# Reading an antibody interface on Pcc1

The target is the transcription factor Pcc1, possibly just one domain of it: MKLSLDIPVAEIRNLNQIIDLEMKDVVGRSRMDISNDEENYHINIESPDMASFKAAVSSITRWLIIIKRIEEVN

The starting binder is an antibody Fv: VH: QVQLQQSGAELVRPGTSVKMSCKAAGYTNTGITLGWIKQRPGHGLEWIGDIDIRRGKANYNEKFKVKATLTADTSSVTAYMQLSSLTSEDSAIYYCTRYLVFGHDYWGQGTLVTVSA VL: DIVMTQSPSSLAMSVGQKVTLSCKSSQSLEIPDFDLHLLAWYQQKPGQSPKMLVYFASKRASGVPDRFIGSGSGTDFTLTISSVQAEDLADYFCQQVLKSPYTFGAGTKLELK

Predicted structure:
Amino acid sequence: MKLSLDIPVAEIRNLNQIIDLEMKDVVGRSRMDISNDEENYHINIESPDMASFKAAVSSITRWLIIIKRIEEVN
Amino acid sequence: QVQLQQSGAELVRPGTSVKMSCKAAGYTNTGITLGWIKQRPGHGLEWIGDIDIRRGKANYNEKFKVKATLTADTSSVTAYMQLSSLTSEDSAIYYCTRYLVFGHDYWGQGTLVTVSA
Amino acid sequence: DIVMTQSPSSLAMSVGQKVTLSCKSSQSLEIPDFDLHLLAWYQQKPGQSPKMLVYFASKRASGVPDRFIGSGSGTDFTLTISSVQAEDLADYFCQQVLKSPYTFGAGTKLELK
Repeated sequence: MKLSLDIPVAEIRNLNQIIDLEMKDVVGRSRMDISNDEENYHINIESPDMASFKAAVSSITRWLIIIKRIEEVN
Repeated sequence: QVQLQQSGAELVRPGTSVKMSCKAAGYTNTGITLGWIKQRPGHGLEWIGDIDIRRGKANYNEKFKVKATLTADTSSVTAYMQLSSLTSEDSAIYYCTRYLVFGHDYWGQGTLVTVSA
Repeated sequence: DIVMTQSPSSLAMSVGQKVTLSCKSSQSLEIPDFDLHLLAWYQQKPGQSPKMLVYFASKRASGVPDRFIGSGSGTDFTLTISSVQAEDLADYFCQQVLKSPYTFGAGTKLELK
């Protein structure tokens, strides 16, 4: 199972570092790569099965929502 | 692993300006936000502001908005802070930090500024 | 500005004792709709830079010993050191990172008897 996400860098600061800190345990049997260029974060998820894929996608989605909520109250 | 390397100690006179630097060594991604924190004996820790290295966009504590000017050099992944119109109240250790939305997880060694007549 | 109040200002302890440090904020540090609090704890040993111990009030930073336990919610937070070691002699600061300017408590100095 593969997923590619592009997220504008203008939307979220320091996403790479947050993912490195918070998602090590959640990645499990999934492979997750994050990089960025001048405009976007590029997130790639590769999972051996649907259960691992669902867990990885759910975790990154939750972090994106949390970070956006922090920016709303800041 | 990121190491924050700050410029050396400064001995300066009142009314002058000083500019210090913080380089994120060993970091390959310019998507980093570097912050500055003042520590003076008896006054604890004060957040001055931070700067998005890629964009050069700074956010300031209103208390420091006139005193401090934050700039960045993206190619060297280096943040700069200039302090203007120095007084004895500006004598402190100034720490460079990496800002994440939940805290400051890396700290430089600090730059000691001494303002003396 | 959110005011952070730490207590006690200083504390003397023997190795092996349990220590509890208090940090109170003038407003809730809870992220709306999430059970997460934007409160961090830092340790500063004499002559050294601060080091992050805890973030989100209760999550230990990488490499931080299990004896450091952050807890609390809303406006009331604690850092507990379950069995103090000689190397824990330091100043301890809390910081809110919910709303700019990101403010610190005045610190607690931990000394050995």

Binder residues are marked HC (heavy chain) or LC (light chain) and numbered sequentially along each chain. Unmarked residues belong to the target. Every structure and binding verdict here comes from computation, not measurement.

The site is largely helical. The heavy chain meets V9, the loop residues R13 and N14, the helix bearing Q17, I18 and L21, and N36 on a strand. The light chain covers E22 and the stretch from R62 to N74.

## Variant 1

What is the net effect on binding of HC N59->Q + LC F34->P + LC Y102->N?

Result: A predicted net loss. In CDR-L1, LC F34 lies across R62, I65 and I66, whereas proline reaches only I66. In CDR-L3, LC N102 loses the tyrosine's hydrogen bond to N74. HC position 59 only grazes R13 either way. The shrunken aromatic positions are plausible culprits, though neither is tested alone.

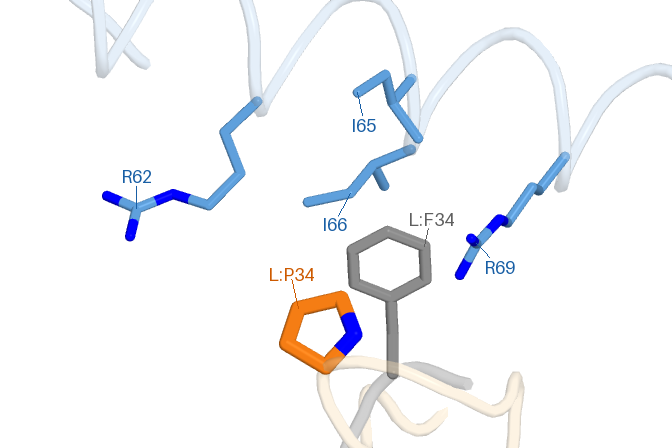
LC F34->P beside R62, I65, I66 and R69, with the old side chain gray, the new one orange and target residues blue. The close-ups each come from a single predicted structure, whose polar contacts are dashed; the description keeps to bonds found in a majority of the models.

## Variant 2

Does HC A58->T + HC V101->N + LC S100->R gain or lose affinity?

Result: It gains predicted affinity and becomes the running best. In CDR-H3, HC N101 keeps valine's contact with I18 and I70 while its amide adds a hydrogen bond to N14. LC R100 settles against N74, and HC T58 makes no lasting contact. The new contacts may outweigh the apparent costs: LC R100 sits near the like-charged R13, and HC D50 loses its salt bridge to that residue.

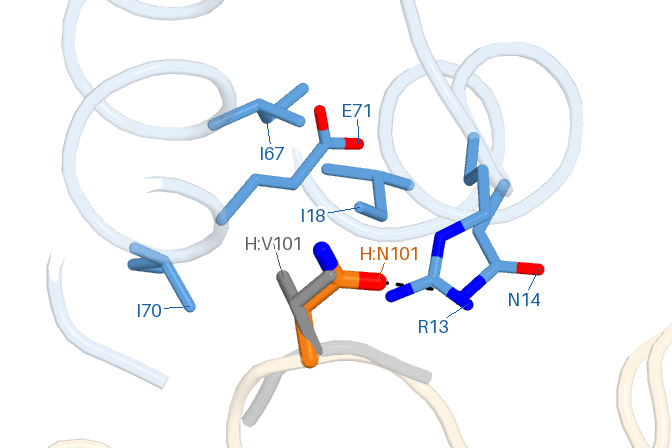
HC V101->N among N14, I18 and I70.

## Variant 3

Any binding penalty from HC T30->P + HC D52->F + HC R54->V?

Result: None; the model predicts a bonus, and all three swaps carry forward. In CDR-H2, two charged residues that hardly reach the target give way to HC F52, resting on R13, and HC V54, resting on E38. An aromatic face suits arginine's long, flat-tipped side chain. HC P30 makes no stable contact, and the HC D50 salt bridge returns.

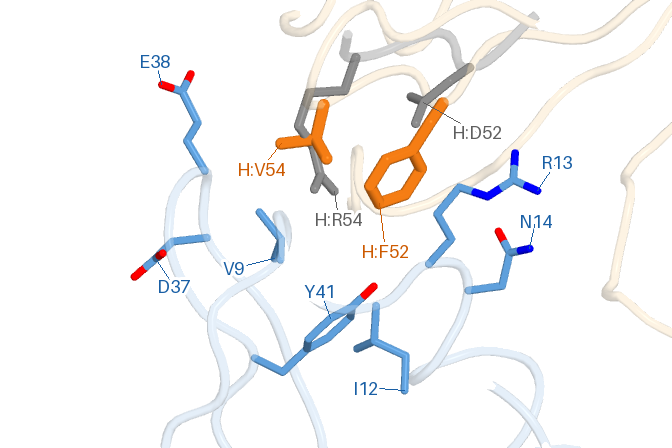
HC R54->V + HC D52->F near V9, R13 and E38.

## Variant 4

Would HC F52->D disrupt binding?

Result: Yes, predicted binding is weaker. This reversal isolates the ring's value. Aspartate only skims R13 despite its complementary charge, HC V54 leaves E38, and the positive HC R55 moves close to R13. Covering the arginine seems more useful here than offering it an acid.

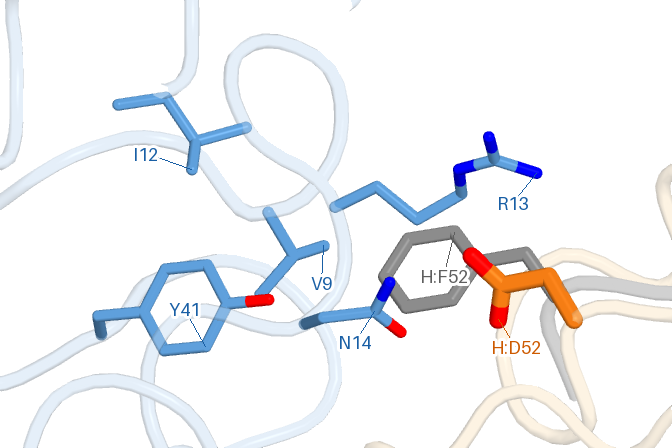
HC F52->D beside V9, R13 and N14.

## Variant 5

What is the net effect on binding of HC Y99->D?

Result: A net loss in modelled binding. This CDR-H3 tyrosine leans on R13 and hydrogen-bonds to N14 through the backbone. Aspartate keeps that bond and forms a salt bridge with R13, but the ring contact and the HC D50 bridge both go. The new charge pair apparently cannot repay the loss.

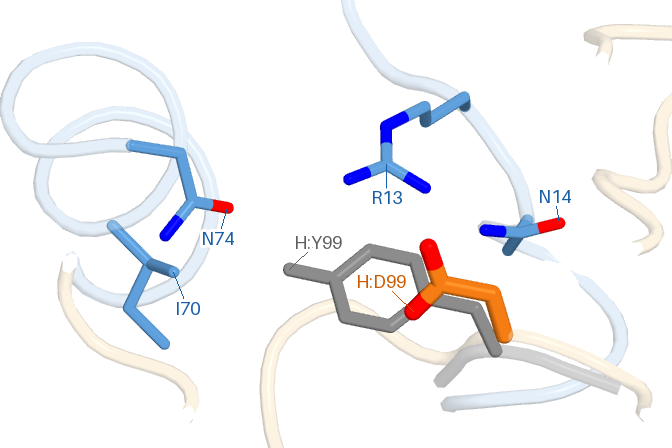
HC Y99->D next to R13 and N14.

## Variant 6

Does HC R98->Q + LC F34->W + LC Y55->K gain or lose affinity?

Result: It loses a great deal of predicted affinity. The original residues contact Q17, the I65/I66 patch and E22 respectively, with the framework residue LC Y55 supplying a hydrogen bond. The variant cannot be placed reliably on the target, so its contacts are unknown and no single swap can be blamed.

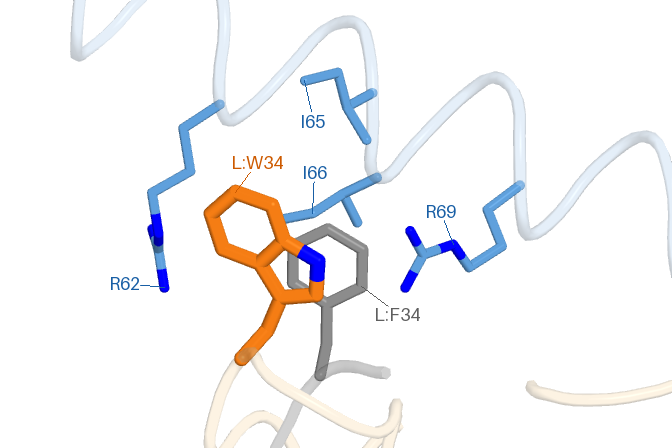
LC F34->W with R62, I65, I66 and R69.

## Variant 7

Any binding penalty from HC Y99->H?

Result: Yes, a large predicted penalty. Histidine preserves the backbone bond to N14 but no longer lies against R13, and neighbouring HC N101 slips off I18. A smaller, more polar ring seems a poor substitute for tyrosine.

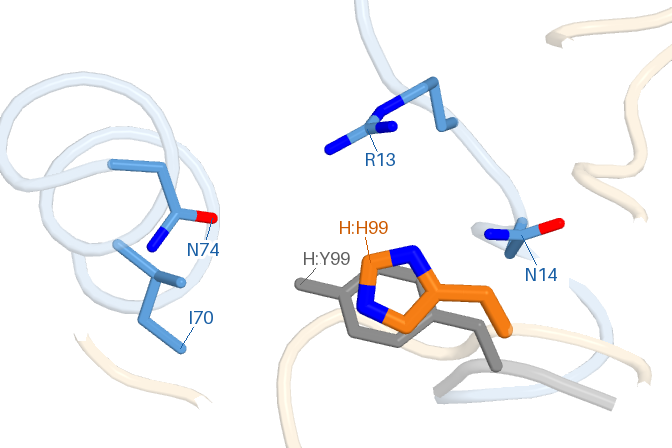
HC Y99->H near R13 and N14.

## Variant 8

Would HC G31->V disrupt binding?

Result: No, it enhances predicted binding and gives a new running best. Glycine in CDR-H1 offers only a backbone hydrogen bond to Q17. Valine keeps it, adds one to N16, and nestles among V9, N36 and Y41. HC P30 now meets E38, and HC F52 reaches V9. The compact, branched side chain probably fills space that glycine leaves empty.

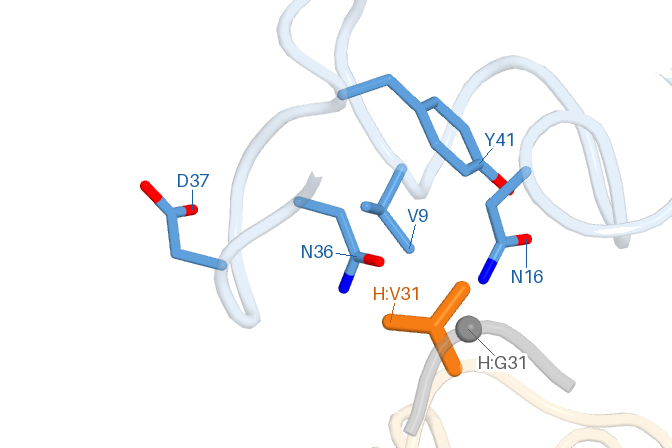
HC G31->V among V9, N16, N36 and Y41.

## Variant 9

What is the net effect on binding of HC N29->L + HC N101->S + LC F56->I?

Result: A large net loss is predicted. HC L29 trades a hydrogen bond to N36 for contact with the acidic D37 and E38, unpromising company for leucine. HC S101 keeps I70 but loses N14 and I18. In CDR-L2, LC I56 gives up phenylalanine's contact with W63. Any of these could contribute.

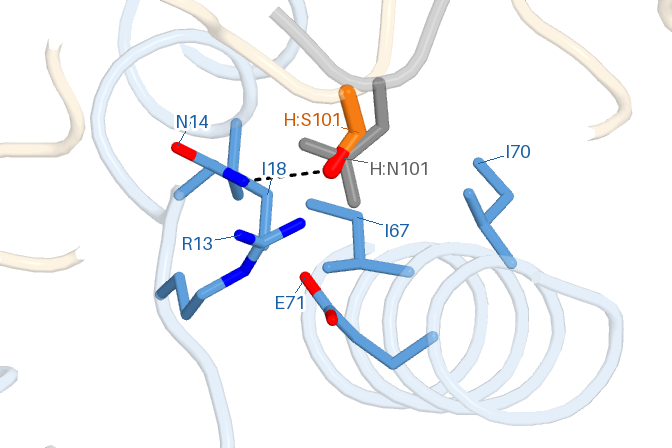
HC N101->S near N14, I18 and I70.

## Variant 10

Does LC I31->L gain or lose affinity?

Result: Neither; computed affinity is about the same, so the running best stands. Both isomers lie against R69 and I70, suggesting that this CDR-L1 position tolerates a change in branching.

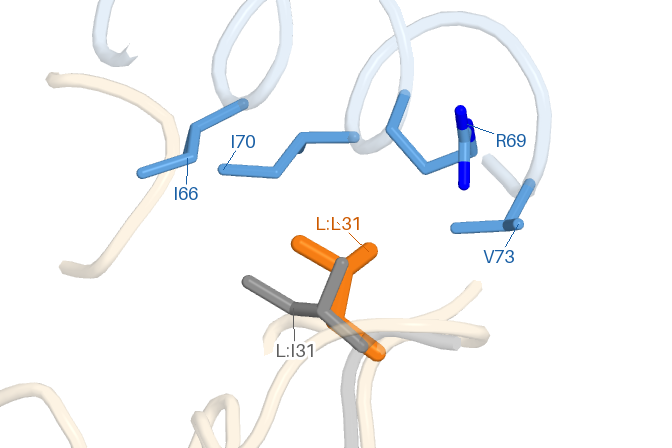
LC I31->L beside R69 and I70.

## Variant 11

Any binding penalty from HC V54->H + HC Y99->D + LC I31->L?

Result: Yes, a heavy one in the model. HC H54 stays on E38 and adds a hydrogen bond to its backbone, while LC L31 keeps the same partners. HC D99 loses the ring contact with R13 and forms no salt bridge. Given the earlier single swaps, it is the leading suspect.

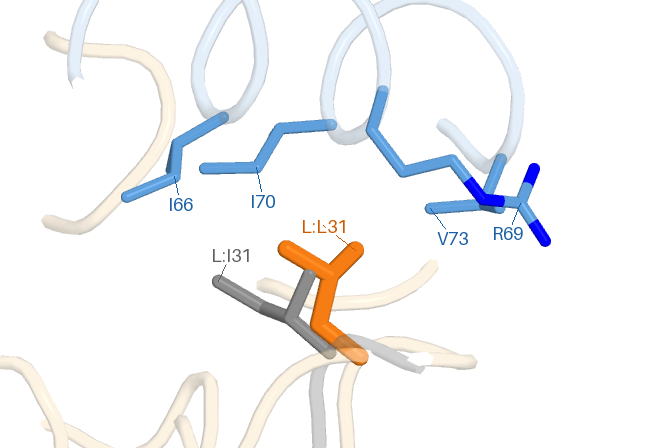
LC I31->L with I66, R69, I70 and V73.

## Variant 12

Would LC D35->G + LC S58->D + LC A61->L disrupt binding?

Result: No, predicted binding looks undisturbed, and the running best stays. None of the original residues holds onto the target. Of the replacements, only LC L61 in CDR-L2 makes contact, reaching L21 without an evident benefit to the variant.

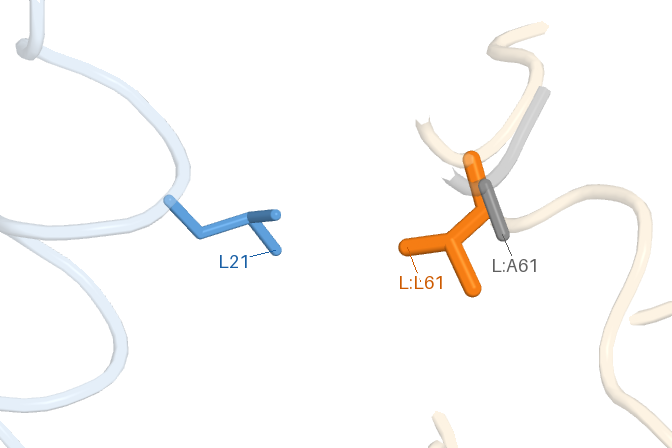
LC A61->L beside L21.

## Variant 13

What is the net effect on binding of HC I32->Y + HC F52->M + LC K59->Q?

Result: A steep net loss in predicted binding. HC M52 keeps V9 but lets go of R13, and neutral LC Q59 forfeits lysine's salt bridge to E22. HC position 32 remains marginal, although nearby HC Y27 and HC V31 lose hydrogen bonds to Q17, perhaps because the bulkier tyrosine shifts CDR-H1.

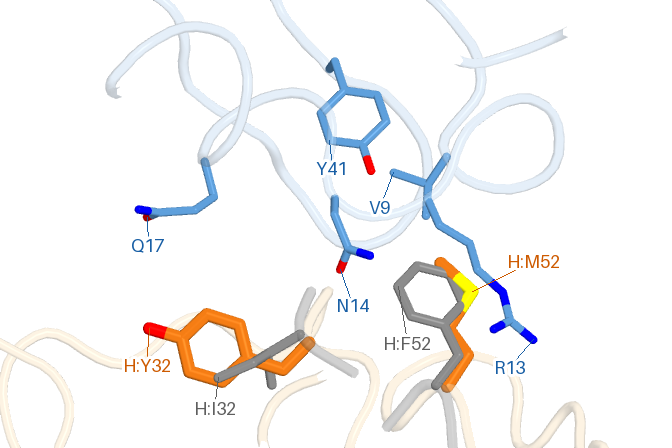
HC F52->M + HC I32->Y near V9, R13, N14 and Q17.

## Variant 14

With HC V31 now in place, does HC Y99->D gain or lose affinity?

Result: It loses predicted affinity, this time sharply. Aspartate again exchanges the ring contact for a salt bridge to R13. HC D50 keeps its own bridge here, which points to the missing ring as the common problem. The contacts do not clearly explain the larger drop.

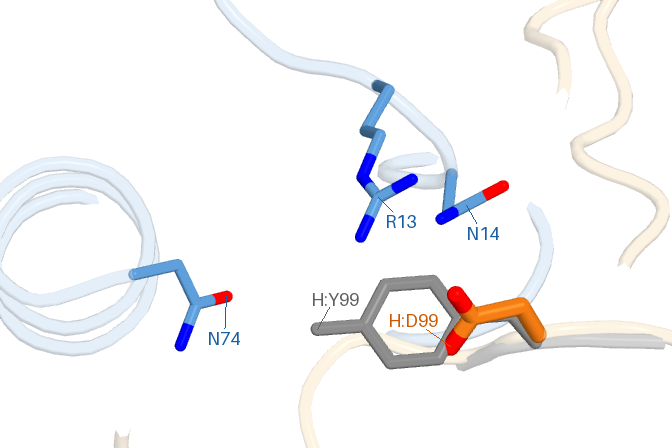
HC Y99->D with R13, N14 and N74.

## Variant 15

Any binding penalty from HC Y99->R?

Result: Yes, a large computed penalty. The backbone bond to N14 survives, but a positive charge now faces R13, and LC Y102 loses its hydrogen bond to N74. Repulsion may contribute, yet aspartate and histidine also fare badly. What all three lack is tyrosine's close fit against R13.

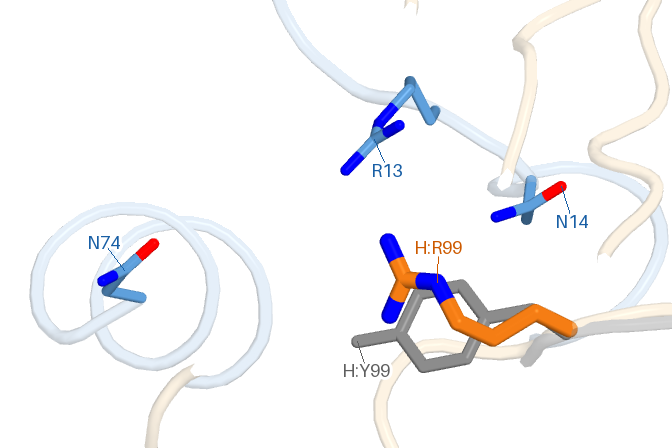
HC Y99->R alongside R13, N14 and N74.

## Variant 16

Would HC V31->R disrupt binding?

Result: Yes, predicted binding is severely disrupted. Arginine hydrogen-bonds to Y41 and the V9 backbone, but loses valine's snug contact with N36 and Y41 and the backbone bond to N16. The HC D50 salt bridge also breaks. A long, charged side chain appears to fit this nook poorly.

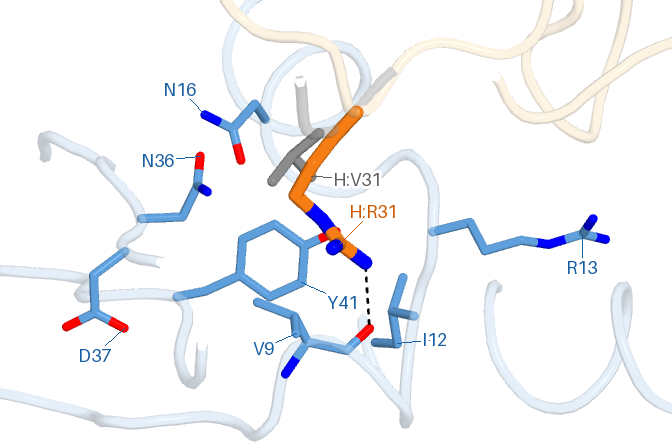
HC V31->R among V9, N16, N36 and Y41.

## Variant 17

What is the net effect on binding of HC F52->L + HC F102->V + LC R100->Q?

Result: A predicted net loss. HC L52 only brushes V9 and R13, while HC V102 in CDR-H3 gives up phenylalanine's hold on I18 and L21. LC Q100 removes the like charge near R13 and hydrogen-bonds to N74, but that apparently cannot offset losing the rings.

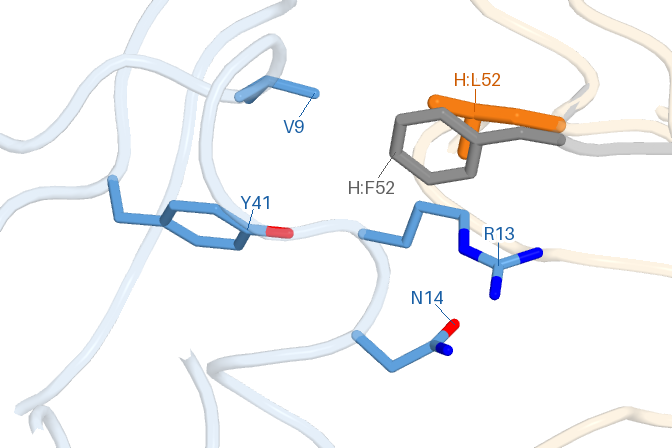
HC F52->L near V9 and R13.

## Variant 18

Does LC D33->E gain or lose affinity?

Result: Neither; predicted affinity is essentially unchanged, and aspartate stays. Either acid in CDR-L1 forms the salt bridge with R69, whose flexibility probably accommodates the extra length.

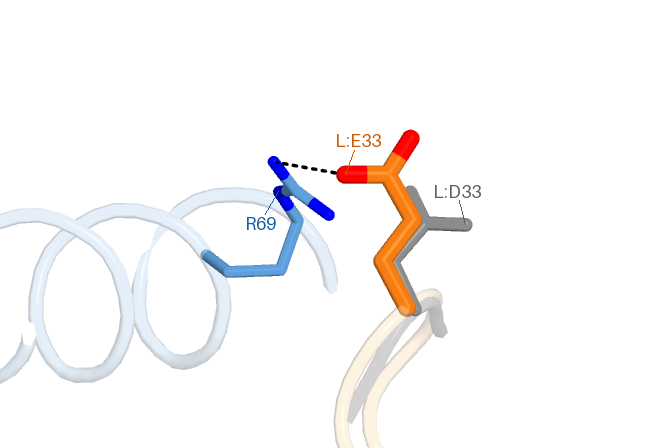
LC D33->E beside R69.

## The overall best

Variant 8 is the overall best, with a confidently modelled interface and far better predicted binding than the start. It carries HC T30->P + HC G31->V + HC D52->F + HC R54->V + HC A58->T + HC V101->N + LC S100->R.

Its sequence is: VH: QVQLQQSGAELVRPGTSVKMSCKAAGYTNPVITLGWIKQRPGHGLEWIGDIFIVRGKTNYNEKFKVKATLTADTSSVTAYMQLSSLTSEDSAIYYCTRYLNFGHDYWGQGTLVTVSA VL: DIVMTQSPSSLAMSVGQKVTLSCKSSQSLEIPDFDLHLLAWYQQKPGQSPKMLVYFASKRASGVPDRFIGSGSGTDFTLTISSVQAEDLADYFCQQVLKRPYTFGAGTKLELK

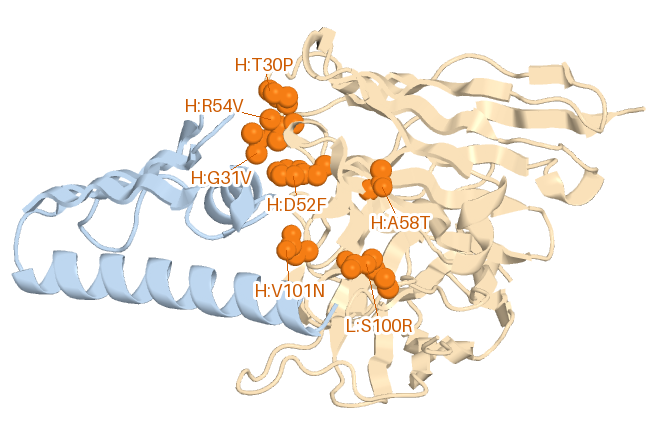
The final complex, with the target pale blue, the binder pale orange and side chains that differ from the start as orange spheres.

## What Pcc1 wants from a binder

The predictions favor large aromatic rings against R13, supplied by HC F52 and HC Y99, and a compact hydrophobic residue at HC position 31 among V9, N36 and Y41. Single swaps support all three.

With less certainty, since the swaps come in groups, they favor an amide at HC position 101 for N14 and aromatics at HC F102 for I18 and L21, LC F34 for I65 and I66, and LC F56 for W63. The same caution applies to keeping HC N29 for N36, LC Y102 for N74, and LC Y55 and LC K59 for E22. Near R69, the model accepts either isoleucine or leucine at LC position 31 and either acid at LC position 33.

The predictions argue against shrinking the interface rings, trading those on R13 for charges, or putting a long, charged residue at HC position 31. On this surface, a new salt bridge or hydrogen bond is not expected to make up for lost close packing.